Nanobody mutations at the surface of a Brassica napus lipid-transfer protein

The nanobody covered a largely helical surface, rich in glycine and alanine and bordered by loops, on non-specific lipid-transfer protein 3 from Brassica napus.

Target sequence: ALSCGTVSGNLAACIGYLTQNGPVPTACCSGVTSLNNMARTTPDRQQACRCLVGAANALPTINVARAAGLPKACGVNIPYKISKTTNCNSVK

Starting nanobody: QLQLVESGGGLVQAGGSMRLSCAASGSVSDYYVGWHRQAPGKQRELVAAIIGEGIYYDDSVKGRFTISRDNTKNTVYLQMNSLKVEDTAVYYCARNSDADSGKHYWGQGTQVTVSS

All structures, and each mutation's effect on binding, were computed rather than measured. Numbering is sequential along each chain, not by an antibody scheme. The baseline was the best design so far.

Trial 1. Y32I and E53Q replaced a CDR1 ring lying against target Ala58, Leu59 and Pro60 and a CDR2 glutamate touching target Gly5. For this variant, predicted binding deteriorated. No reliable pose emerged, so loss of the broad aromatic surface was only a possible cause.

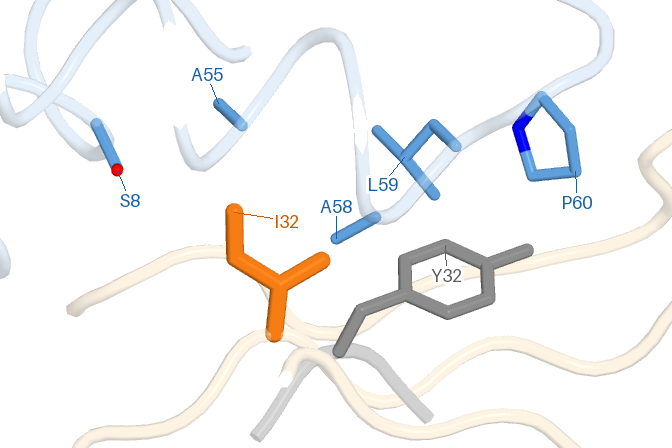
Y32I near target Ala58, Leu59 and Pro60, with the old side chain gray, the new one orange and target residues blue. Only one of the repeated predictions is pictured each time, with dashes for its possible hydrogen bonds; the text follows the consensus of the predictions, so the two can differ.

Trial 2. G52L and G54A enlarged CDR2 glycines that grazed target Gly5 and Ser8, and Gly9 and Ala12, respectively. The pair improved modelled binding and entered the baseline. Leu52 rested against target Cys4 and Ser8, and Ala54 against Ser8 and Ala12, suggesting that nonpolar bulk filled space beside the helix. Binder Tyr31 also gained contacts with target Gly54 and Ala55, while binder Asn96 lost its packing against target Ala58.

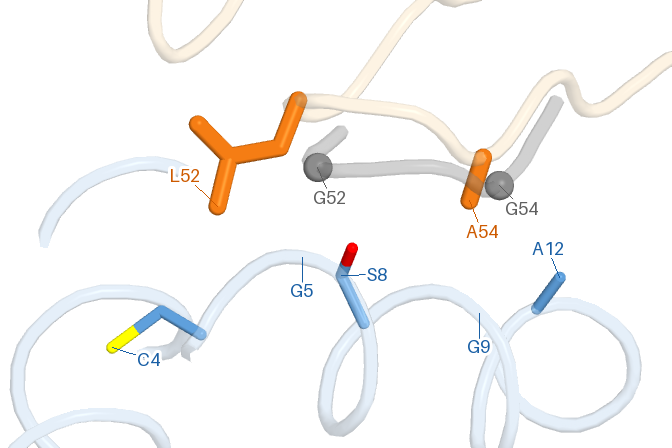
G52L and G54A near target Cys4, Ser8 and Ala12.

Trial 3. Y31E, V33G and S101L altered CDR1 and CDR3. Tyr31 had contacted target Gly54, Ala55 and Ala58 and hydrogen-bonded to the Cys51 and Ala55 backbone; Val33 had no stable contact, and Ser101 brushed target Asn57. Predicted binding was about on par with the baseline, which was retained. Glu31 only grazed target Ala58, and Gly33 and Leu101 made no lasting contact. Rearranged CDR2 contacts may have offset the missing ring.

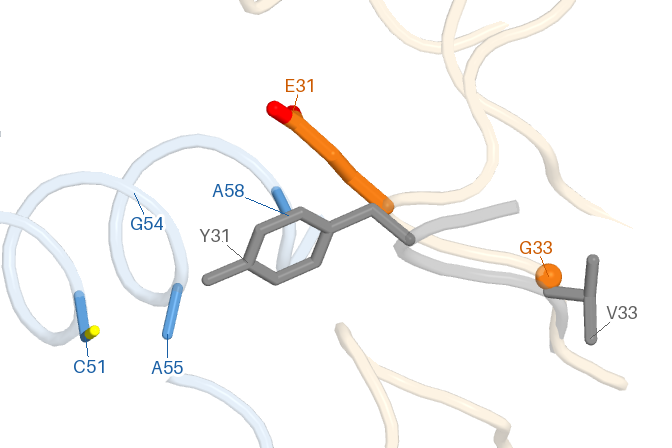
Y31E and V33G with target Cys51, Gly54, Ala55 and Ala58.

Trial 4. D98S, A99S and S101L changed CDR3, where Asp98 had no persistent contact and Ala99 and Ser101 skimmed target Gly54 and Asn57, respectively. For this variant, computed binding improved, and all three were carried forward. Neither serine engaged the target steadily, but Leu101 covered target Gly54, and binder Asn96 gained a hydrogen bond to the target Ala58 backbone. Leucine may have suited the exposed surface that glycine leaves on a helix, although its contribution was not isolated.

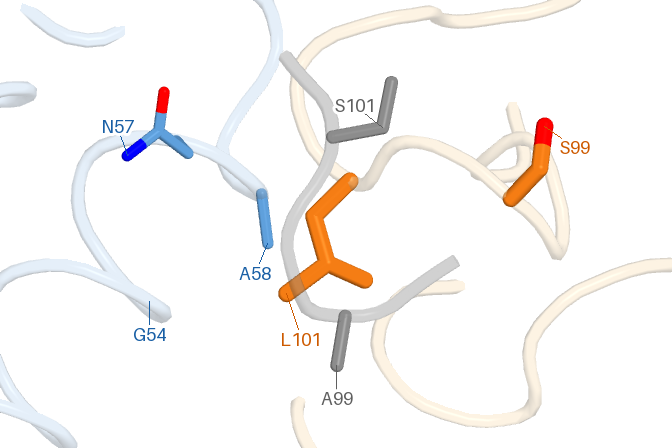
S101L and A99S near target Gly54, Asn57 and Ala58.

Trial 5. I51L and G102S were combined. In CDR2, Ile51 had touched target Ile15 and Leu59 and bonded through its backbone to Ser8; in CDR3, Gly102 scarcely reached target Asn57. The pair greatly worsened predicted binding. The complex could not be modelled confidently, leaving the cause unresolved.

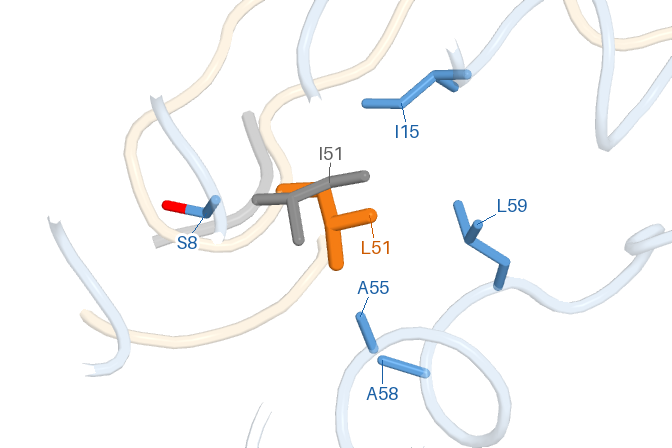
I51L with target Ser8, Ile15 and Leu59.

Trial 6. I51L was paired with N96P, changing both the isoleucine beside target Ile15 and Leu59 and the CDR3 asparagine that touched and hydrogen-bonded to target Ala58. Modelled binding was far weaker than the baseline's. No dependable pose resulted. Proline lacks asparagine's amide and restricts the backbone, which may have disturbed CDR3.

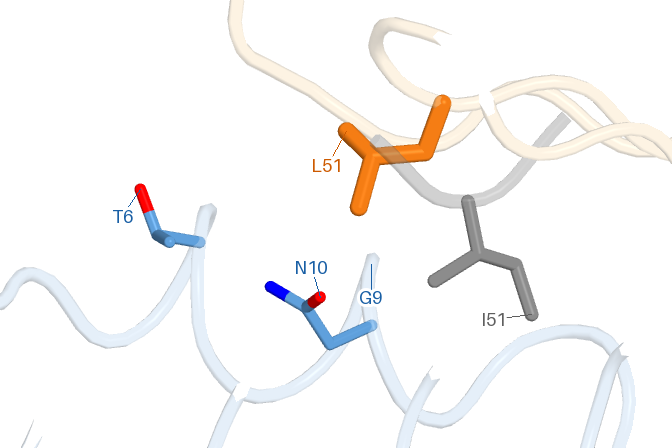
I51L near target Thr6, Gly9 and Asn10, with the old binder laid onto the new pose.

Trial 7. Y31L and G102K replaced the ring spanning target Gly54, Ala55 and Ala58 and the glycine near target Asn57. For this variant, binding was expected to deteriorate. Leu31 reached only target Ala58, without tyrosine's hydrogen bond to the Ala55 backbone. Lys102 met target Asn57, but binder His104 lost its bond there and binder Leu101 left target Gly54. These losses plausibly outweighed the gains.

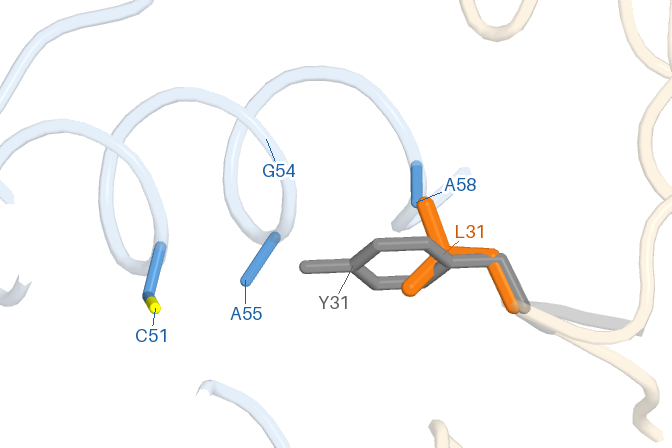
Y31L near target Gly54, Ala55 and Ala58.

Trial 8. L101N and H104M altered CDR3. Leu101 had covered target Gly54, while His104 lay against target Ala58 and Pro60 and hydrogen-bonded to the Asn57 and Ala58 backbone. Together they sharply worsened computed binding. The pose was uncertain, but methionine cannot reproduce histidine's hydrogen bonds and asparagine offers less nonpolar surface than leucine, so either could have contributed.

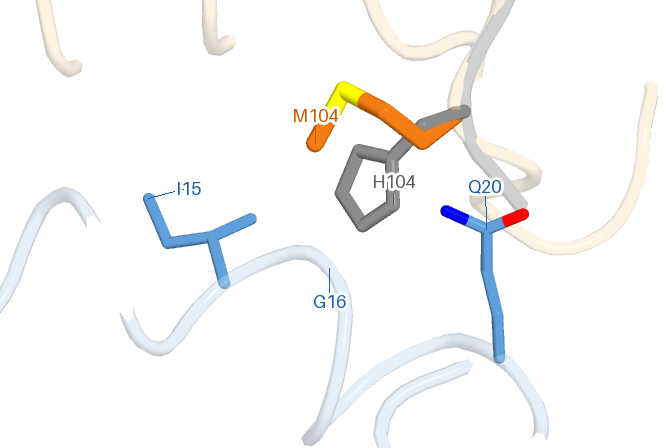
H104M near target Ile15, Gly16 and Gln20, with the old binder laid onto the new pose.

Trial 9. Y56V and G102S changed a CDR2 tyrosine, which covered target Ile15 and Gly16 and hydrogen-bonded to Gln20, and the glycine beside target Asn57. Predicted binding was much weaker than the baseline's. Ser102 touched target Asn57, but Val56 kept only target Ile15, and binder contacts with target Ala12, Thr19 and Leu59 were lost elsewhere. Valine, short and without a hydroxyl, probably could not span this patch.

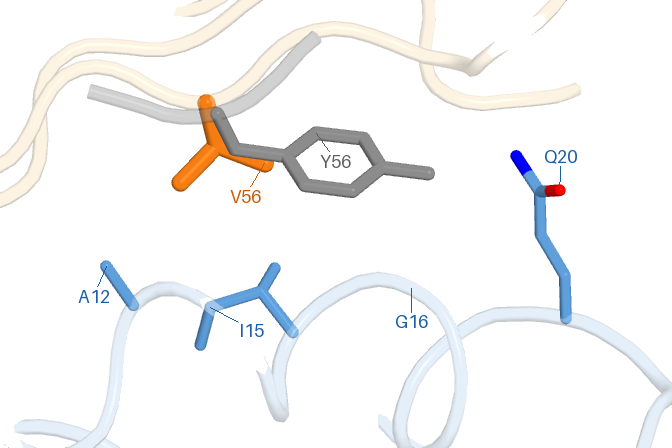
Y56V near target Ile15, Gly16 and Gln20.

Trial 10. E53W and N96I placed hydrophobic residues where glutamate had met target Gly5 and asparagine had bonded to the target Ala58 backbone. For this variant, modelled binding deteriorated severely. Without a trustworthy pose, crowding by tryptophan and loss of the amide's hydrogen bond remained conjectures.

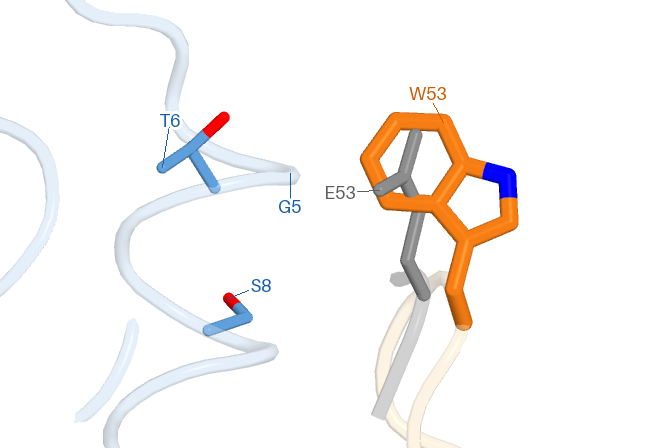
E53W with target Gly5, Thr6 and Ser8.

Trial 11. V33G and I51L removed a CDR1 side chain with no stable target contact and reshaped the one against target Ile15 and Leu59. The pair improved predicted binding and joined the baseline. Leu51 kept isoleucine's contacts and added packing against target Ser8, which also gained a hydrogen bond from the binder's Glu53 backbone. Because I51L had fared badly with other partners, Gly33, still off the interface, may have made room for leucine's different branching.

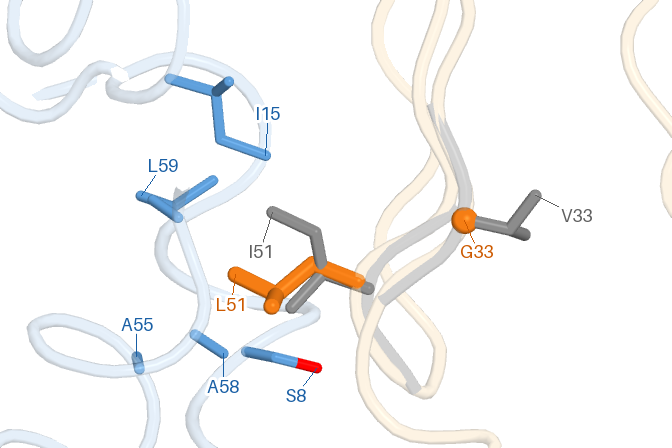
I51L and V33G with target Ser8, Ile15 and Leu59.

Trial 12. E53N and G102T replaced the glutamate contacting target Gly5 and Ser8 and the glycine grazing target Asn57. Computed binding was weaker than the baseline's. Asn53 added a hydrogen bond to the target Gly5 backbone, and Thr102 touched target Asn57. Losses elsewhere perhaps mattered more: binder Tyr32, Leu51 and Asp58 gave up interactions with target Ala58, Ser8 and Gln20, respectively.

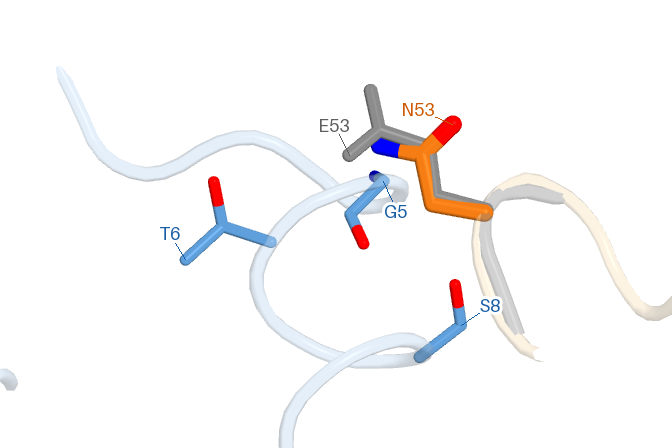
E53N near target Gly5, Thr6 and Ser8.

Trial 13. D30T, A54G and G102S changed a CDR1 aspartate without lasting contact, the alanine against target Ser8 and Ala12, and the glycine near target Asn57. For this variant, predicted binding persisted roughly unchanged, and the baseline stood. Thr30 stayed off the interface, the binder's Gly54 backbone bonded to target Ser8, and Leu101 and Ser102 met target Asn57. These gains possibly balanced losses at target Ala12, Thr19 and Gln20.

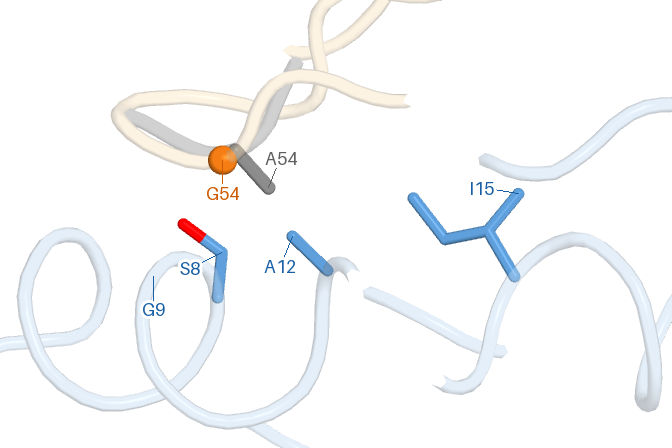
A54G near target Ser8, Gly9 and Ala12.

Trial 14. Y32F, L52T and N96M altered the ring over target Ala58 to Pro60, the leucine against target Cys4 and Gly5, and the asparagine bonded to target Ala58. The combination greatly worsened modelled binding. Phe32 preserved the ring's contacts, but Thr52 traded its packing for a hydrogen bond to target Ser8, and Met96 touched target Ala58 without bonding. Binder Leu51 also lost its bond to target Ser8 and its contact with Leu59. Disruption in CDR2 and CDR3 therefore seemed the likelier cause.

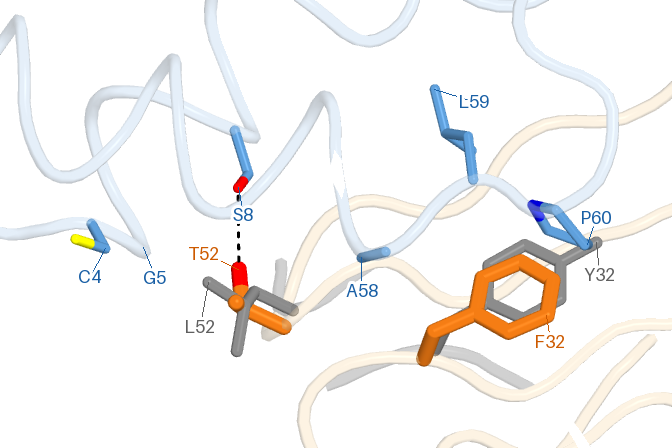
Y32F and L52T with target Cys4, Ser8, Ala58 and Pro60.

The best design came from trial 11 and carried V33G, I51L, G52L, G54A, D98S, A99S and S101L. It had a confidently modelled interface and was predicted to bind far better than the start.

Final nanobody: QLQLVESGGGLVQAGGSMRLSCAASGSVSDYYGGWHRQAPGKQRELVAAILLEAIYYDDSVKGRFTISRDNTKNTVYLQMNSLKVEDTAVYYCARNSSSDLGKHYWGQGTQVTVSS

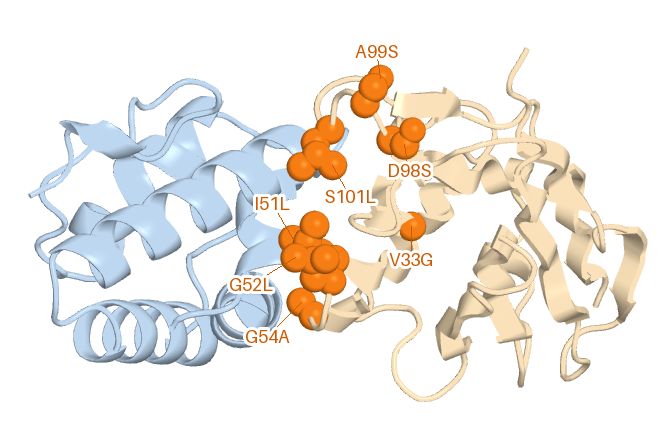
The final complex, with the target pale blue, the binder pale orange and side chains that differ from the start as orange spheres.

Overall, the predictions favored nonpolar cover for the target's small helical residues, supported by hydrogen bonds to its backbone, Ser8 and Gln20. In the binder's CDR2, this meant leucine at 52, a small residue at 54, glutamate retained at 53 and tyrosine at 56; leucine at 51 was favored only alongside Gly33. Along target Gly54 to Pro60, the preferred binder had aromatic rings at 31 and 32, leucine at 101, and hydrogen-bonding Asn96 and His104. Binder Leu46, Asp58 and Trp106 completed the interface but were never varied.

The predictions disfavored combinations that shortened binder Tyr56, made Leu52 polar, or put nonpolar residues at 96 or 104, and no variant enlarging Gly102 came out ahead. Because mutations always came in groups, these single-position preferences remained inferences.